# Editing an antibody against ribosomal protein bS20

The starting design is an antibody Fv that sits across helices and a connecting loop of its target, small ribosomal subunit protein bS20 from Bacillus subtilis. Every structure and outcome here is computed, and none comes from an experiment.

Target: PNIKSAIKRTKTNNERRVHNATIKSAMRTAIKQVEASVANNEADKAKTALTEAAKRIDKAVKTGLVHKNTAARYKSRLAKKVNGLSA

Starting design: VH: EVQLVQSGAEVKKPGESLKISCKGSGYIFLDDGIGWVRQMPGKGLEWMGMIYPLDSDTRYSPSFQGQVTISADKSITTAYLQWSSLKASDTAMYYCARKDDSPNLYYFDPWGQGTLVTVSS VL: DIVMTQTPLSSPVTLGQPASISCRSSQSLLDSDGYTYLSWLQQRPGQPPRLLIYKVSNRFSGVPDRFSGSGAGTDFTLKISRVEAEDVGVYYCMQTTEDPPTFGGGTKVEIK

A model of the two together, with the target as the first chain:
Amino acid sequence: PNIKSAIKRTKTNNERRVHNATIKSAMRTAIKQVEASVANNEADKAKTALTEAAKRIDKAVKTGLVHKNTAARYKSRLAKKVNGLSA
Amino acid sequence: EVQLVQSGAEVKKPGESLKISCKGSGYIFLDDGIGWVRQMPGKGLEWMGMIYPLDSDTRYSPSFQGQVTISADKSITTAYLQWSSLKASDTAMYYCARKDDSPNLYYFDPWGQGTLVTVSS
Amino acid sequence: DIVMTQTPLSSPVTLGQPASISCRSSQSLLDSDGYTYLSWLQQRPGQPPRLLIYKVSNRFSGVPDRFSGSGAGTDFTLKISRVEAEDVGVYYCMQTTEDPPTFGGGTKVEIK
Repeated sequence: PNIKSAIKRTKTNNERRVHNATIKSAMRTAIKQVEASVANNEADKAKTALTEAAKRIDKAVKTGLVHKNTAARYKSRLAKKVNGLSA
Repeated sequence: EVQLVQSGAEVKKPGESLKISCKGSGYIFLDDGIGWVRQMPGKGLEWMGMIYPLDSDTRYSPSFQGQVTISADKSITTAYLQWSSLKASDTAMYYCARKDDSPNLYYFDPWGQGTLVTVSS
Repeated sequence: DIVMTQTPLSSPVTLGQPASISCRSSQSLLDSDGYTYLSWLQQRPGQPPRLLIYKVSNRFSGVPDRFSGSGAGTDFTLKISRVEAEDVGVYYCMQTTEDPPTFGGGTKVEIK
């Protein structure tokens, strides 16, 4: 392969990695917010955080950063924790 | 660059407890799962279970459910494998490995160097 | 659990000659996302496993091009075009399409 082609692929991959890191960071933050709201026994706050987390998880799937099974696992686990507050 | 460093070899007696560690570095610990694999002397690889540190979700192979405890400490990027009461049949090499959760990869890399556990009277 | 069956159990090979390792799964490893999550690992004597091939045919970084993977569905093959002394060890196939991940029984490659 041509040296110019290899250099171009590296630059494009770096820009993609920075953008993808932002998406994954937003997902982590949203998941942590659900966890924190559940730990503080804040049911209304936890429900709002769960909706935001689902949105961020779905975006990570759409952009190819997270496998659909991993996303389903997170969503199921978080929903169970939030629903446990309503018991 | 990305590394998993395991705790040192252990020599124990039956009935003793043990907790071995796997410290990750060079990557975002919360992004990926950590799996544990047993290799009995002269035998192949057996998947024991794993943990996803972000939400502390822990999964076990049916063969190991109730036999070990897998946990993690996010603050020091470390996963653990723990026995409450060791048996001679627990003598084996134990590896940790990082699972990349992206669909482009979805594999185990890197692997830790291994922790040899010897359980004998 | 998906059962992974490897053959042969042992493959003694003359230096410079090819080696071929087969892995068969008890069900298709094709995921609904269109990817097949079949990996090959190498374990050199006294060392931890290391990733060689992922998603059937993709060589991991730093893996020599004499290693190649192929296959689909339930039948997969790892080939070493010309075996070198450093290739001695045990090779495992591994699937991550379904939980729990499972391994083949291993194939020992050795120089005769």

The prefixes H: and L: mark the antibody's heavy and light chains, and unprefixed residues belong to the target. Numbering is sequential along each chain.

The target presents a basic surface. In CDR-H1, H:D31 forms salt bridges with K24 and R28. In CDR-H2, H:D55 pairs with R73, H:D57 pairs with R73 and R77, and H:L54 nestles among R28, I31, K32 and Y74. CDR-H3 and CDR-L1 meet around H67 on the target's loop.

## CDR-H1 and the helix bearing R28

Round 1. Would H:I28Q count as an affinity-maturing edit?

Result: No, predicted affinity stays flat. Glutamine lies against R28 as isoleucine does, suggesting that this contact does not need a hydrophobic side chain. Elsewhere, L:T97 gains a backbone hydrogen bond to N69, while H:D55 approaches the similarly charged E35. The starting design remains the current lead.

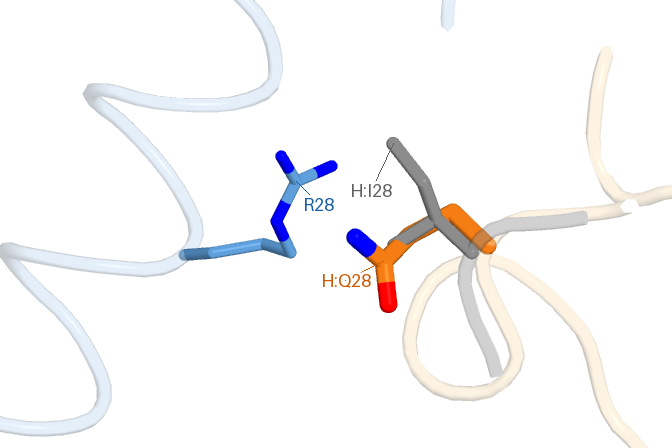
H:I28Q beside target R28, with the old side chain gray, the new one orange and the target's residues blue. Here and below, any dashes link polar atoms that lie close in one sampled model; the description keeps to bonds found in a majority of the models.

Round 2. How would binding shift if the antibody took on H:D31Q?

Result: It is predicted to weaken greatly, and the edit is dropped. Aspartate bridges to K24 and R28, whereas the glutamine variant cannot be placed reliably on the target. A neutral amide cannot form salt bridges, so the edit probably removes an anchor.

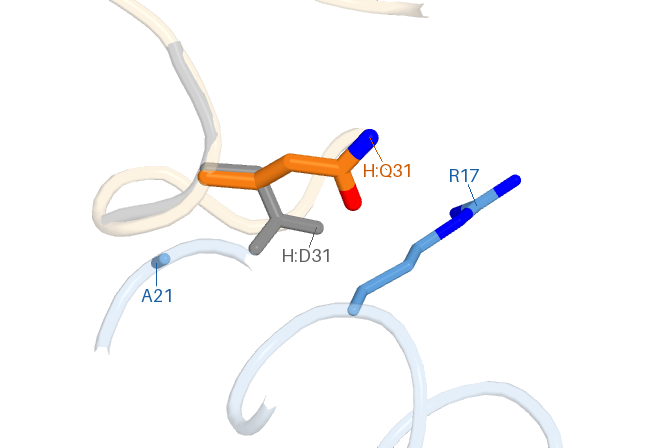
H:D31Q with target R17 and A21, the old binder laid onto the new pose.

## CDR-H3 and CDR-L1

Round 3. Would one expect the H:L105Y variant to bind less well than the current lead?

Result: No, better binding is expected, and it becomes the current lead. Neither leucine nor tyrosine keeps a consistent hold on the target from this CDR-H3 position, so the contacts do not explain the gain.

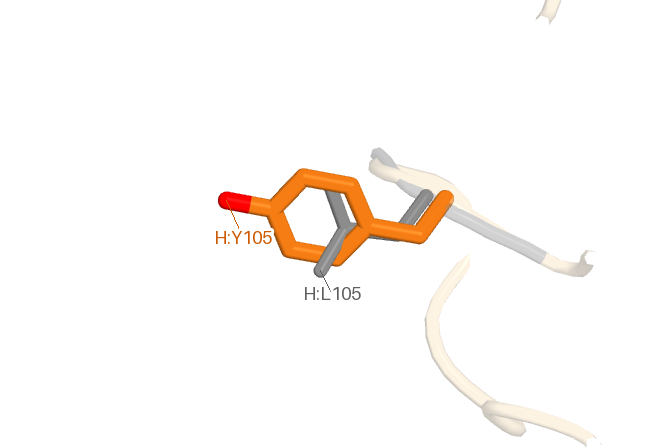
H:L105Y, with no target residue close enough to draw.

Round 4. Say we build in L:D33H: gain, loss, or no real change in binding?

Result: No real change is predicted, so aspartate stays. In the current lead it hydrogen-bonds to H67, while histidine leans against K68 instead. Hydrogen bonds from H:D101, L:D31 and L:S32 disappear and others form from L:Y37 and H:S56, perhaps balancing the exchange.

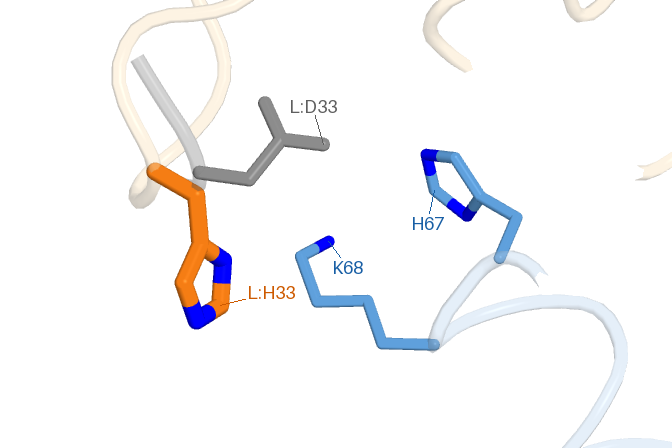
L:D33H with target H67 and K68.

## CDR-H2, CDR-H3 and the helix bearing R73

Round 5. Does H:D57E make the antibody stickier to the target?

Result: No, it is modelled as about equally sticky and is not kept. The longer glutamate still touches R73 and R77 but forms a salt bridge only with R73. H:R59 also ceases to crowd the positive charge of R73, which may offset the lost bridge.

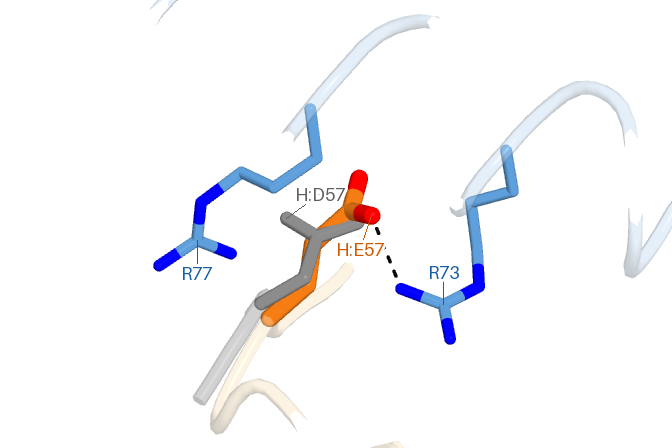
H:D57E with target R73 and R77.

Round 6. Would H:D101N mature affinity?

Result: Yes, predicted affinity rises, and the edit joins H:L105Y in the current lead. Both residues make a backbone-to-backbone hydrogen bond with H67, and both touch and hydrogen-bond to T70, so these contacts do not account for the difference. Asparagine keeps aspartate's shape without its charge, and may be easier to bury where there is no salt bridge to the target.

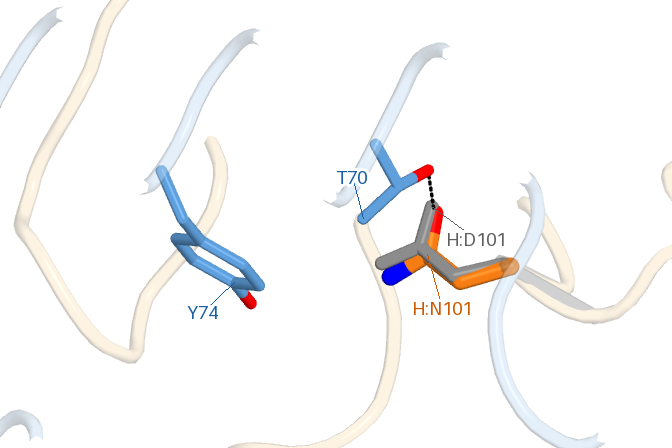
H:D101N with target T70 and Y74.

Round 7. What happens to binding with H:D55Y?

Result: It is predicted to weaken sharply, so aspartate stays. That aspartate pairs with R73 and rests against Y74, but with tyrosine no dependable binding arrangement emerges. The lost charge, the added bulk, or both could be responsible.

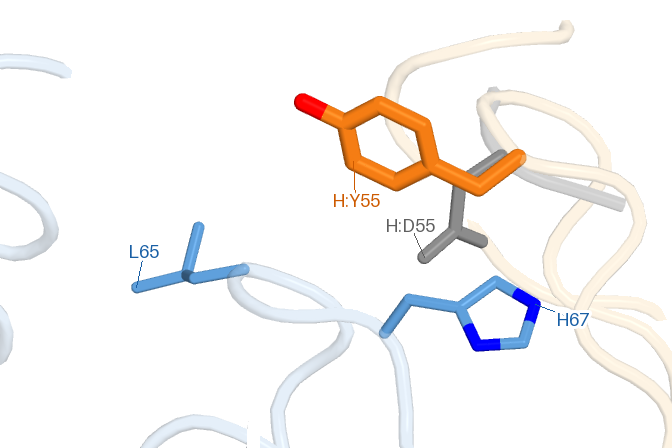
H:D55Y with target L65 and H67, the old binder laid onto the new pose.

## Around target H67

Round 8. Should we anticipate that H:Y106S binds less well than the current lead?

Result: Yes, far weaker binding is predicted, and the edit is discarded. Tyrosine lies against H67, and with serine the antibody's placement becomes uncertain. Serine retains a hydroxyl but lacks the broad ring, which is probably what supports the histidine.

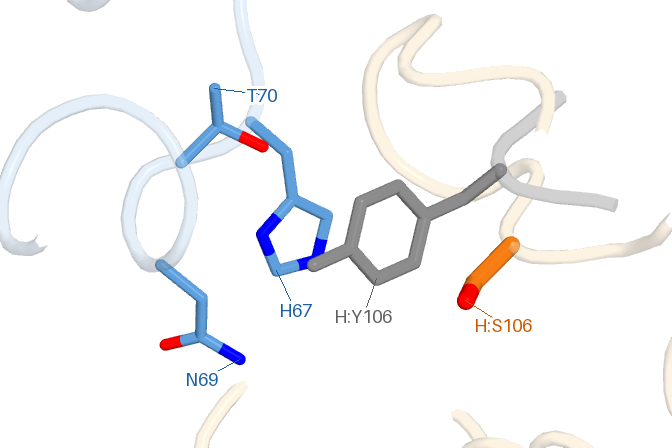
H:Y106S with target H67, N69 and T70.

Round 9. Suppose we introduce L:D33N: gain, loss, or no real change?

Result: A predicted gain, carried into the current lead. Aspartate's hydrogen bond to H67 gives way to a glancing contact, while H:D31 settles against R28 elsewhere. The local contacts offer no clear explanation. Removing the negative charge is unlikely to be the whole story, since histidine also removed it without benefit; asparagine's similarity to aspartate in size may matter too.

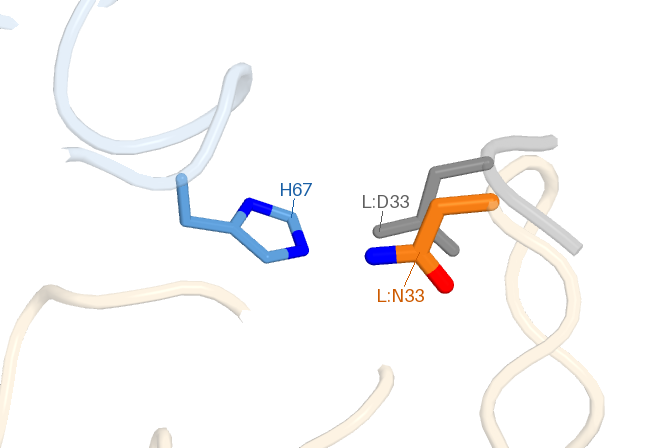
L:D33N with target H67.

Round 10. Does the reversal H:N101D make the antibody stickier?

Result: No, it is computed to be less sticky, so asparagine stays. The contacts with H67 and T70 again persist. Others shift, including a new salt bridge from H:D32 to K4, without rescuing the design. Comparisons in both directions now favor the neutral amide.

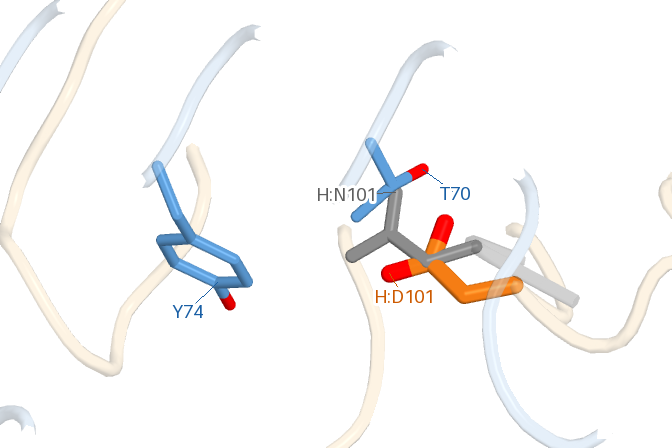
H:N101D with target T70 and Y74.

Round 11. With L:N33 now in place, would H:Y106S be affinity-maturing?

Result: No, it severely erodes predicted affinity and is again rejected. Giving up the ring against H67 once more leaves no trustworthy placement, so the dependence on tyrosine appears to hold in both backgrounds.

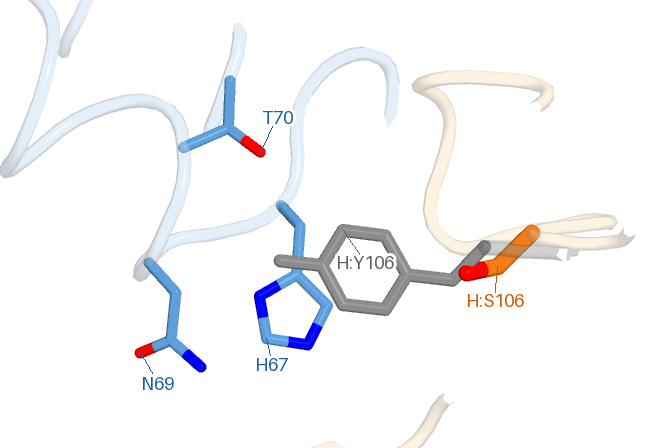
H:Y106S beside target H67, N69 and T70.

## Tyrosines in CDR-H2 and CDR-L1

Round 12. How would binding respond to H:Y52E?

Result: It is predicted to hold steady, and the current lead stands. Tyrosine rests on R73, whereas glutamate only grazes R73 and Y74 and forms no salt bridge. Placing an acid near an arginine does not guarantee that they pair.

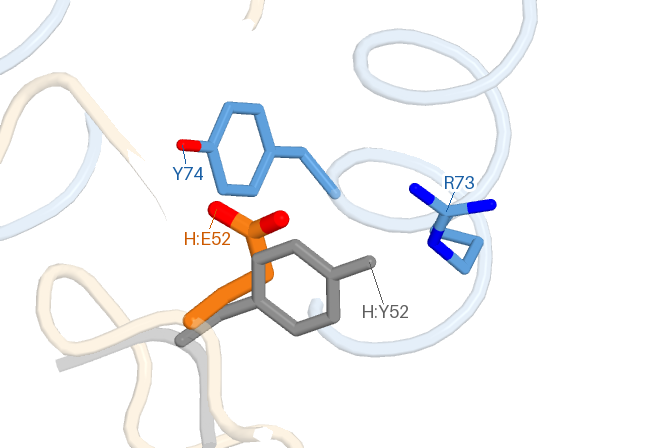
H:Y52E with target R73 and Y74.

Round 13. Would one expect L:Y37T to bind less well than the current lead?

Result: Yes, much weaker binding is expected, so tyrosine stays. Its ring sits against H67, while the shorter threonine makes no lasting contact with the target. The H:N101 hydrogen bond to T70 and the L:D31 salt bridge to K68 also vanish, and new hydrogen bonds from L:N33 to H67 and K68 do not compensate. The ring may help organize this whole patch.

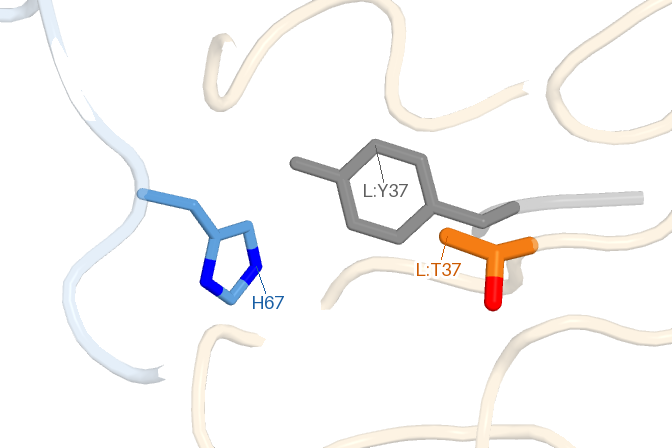
L:Y37T with target H67.

## The target's helical arginines

Round 14. Say we put H:D57E into the current lead: gain, loss, or no real change?

Result: No real change is predicted, and aspartate is retained. As before, glutamate touches both arginines and keeps the salt bridge to R73 while losing the one to R77. Either acid seems adequate here.

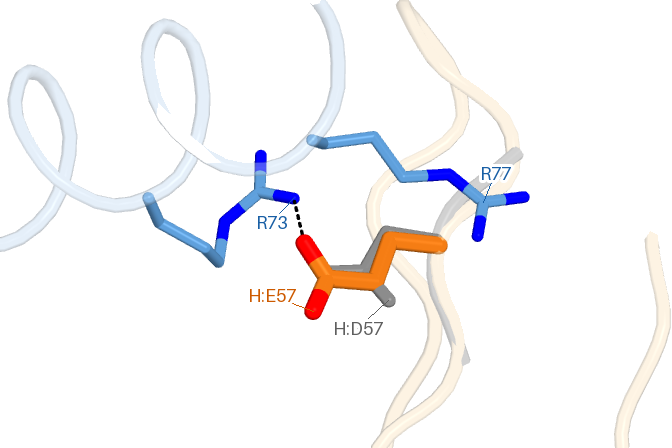
H:D57E beside target R73 and R77.

Round 15. Does H:I28H make the antibody stickier?

Result: No, it is modelled as about equally sticky, and isoleucine stays. Histidine only brushes R28, where isoleucine makes fuller contact. H:L30 comes against that arginine as H:D31 eases off, so a neighbor may be taking up the slack.

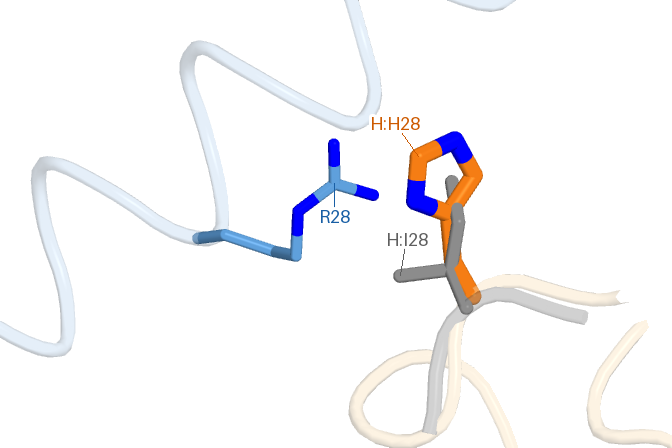
H:I28H with target R28.

## The whole interface

The best design is the one from round 9, carrying H:L105Y, H:D101N and L:D33N. It is predicted to bind far better than the start, and its interface is modelled with confidence.

Final design: VH: EVQLVQSGAEVKKPGESLKISCKGSGYIFLDDGIGWVRQMPGKGLEWMGMIYPLDSDTRYSPSFQGQVTISADKSITTAYLQWSSLKASDTAMYYCARKDNSPNYYYFDPWGQGTLVTVSS VL: DIVMTQTPLSSPVTLGQPASISCRSSQSLLDSNGYTYLSWLQQRPGQPPRLLIYKVSNRFSGVPDRFSGSGAGTDFTLKISRVEAEDVGVYYCMQTTEDPPTFGGGTKVEIK

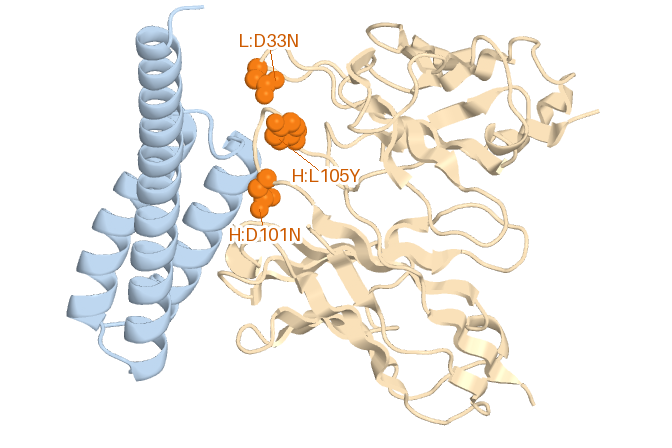
The final complex, with the target pale blue, the binder pale orange and the side chains that differ from the start as orange spheres.

What does this target want? The predictions favor acids facing its basic helices, especially H:D31 against K24 and R28, and H:D55 against R73. They also favor aromatic rings at H:Y106 and L:Y37, both against H67. H:L54 and H:P103 supply further nonpolar contact, though no round tests them.

Negative charge is not favored everywhere. Near H67, asparagine is preferred to aspartate at H:101 and L:33. Tyrosine is preferred to leucine at H:105, for reasons the contacts leave open, while H:28, H:52 and H:57 tolerate the replacements tried without benefiting.

Above all, the predictions argue against trading the aspartates at H:31 and H:55 for larger neutral residues, or shrinking either tyrosine beside H67 to a small polar side chain.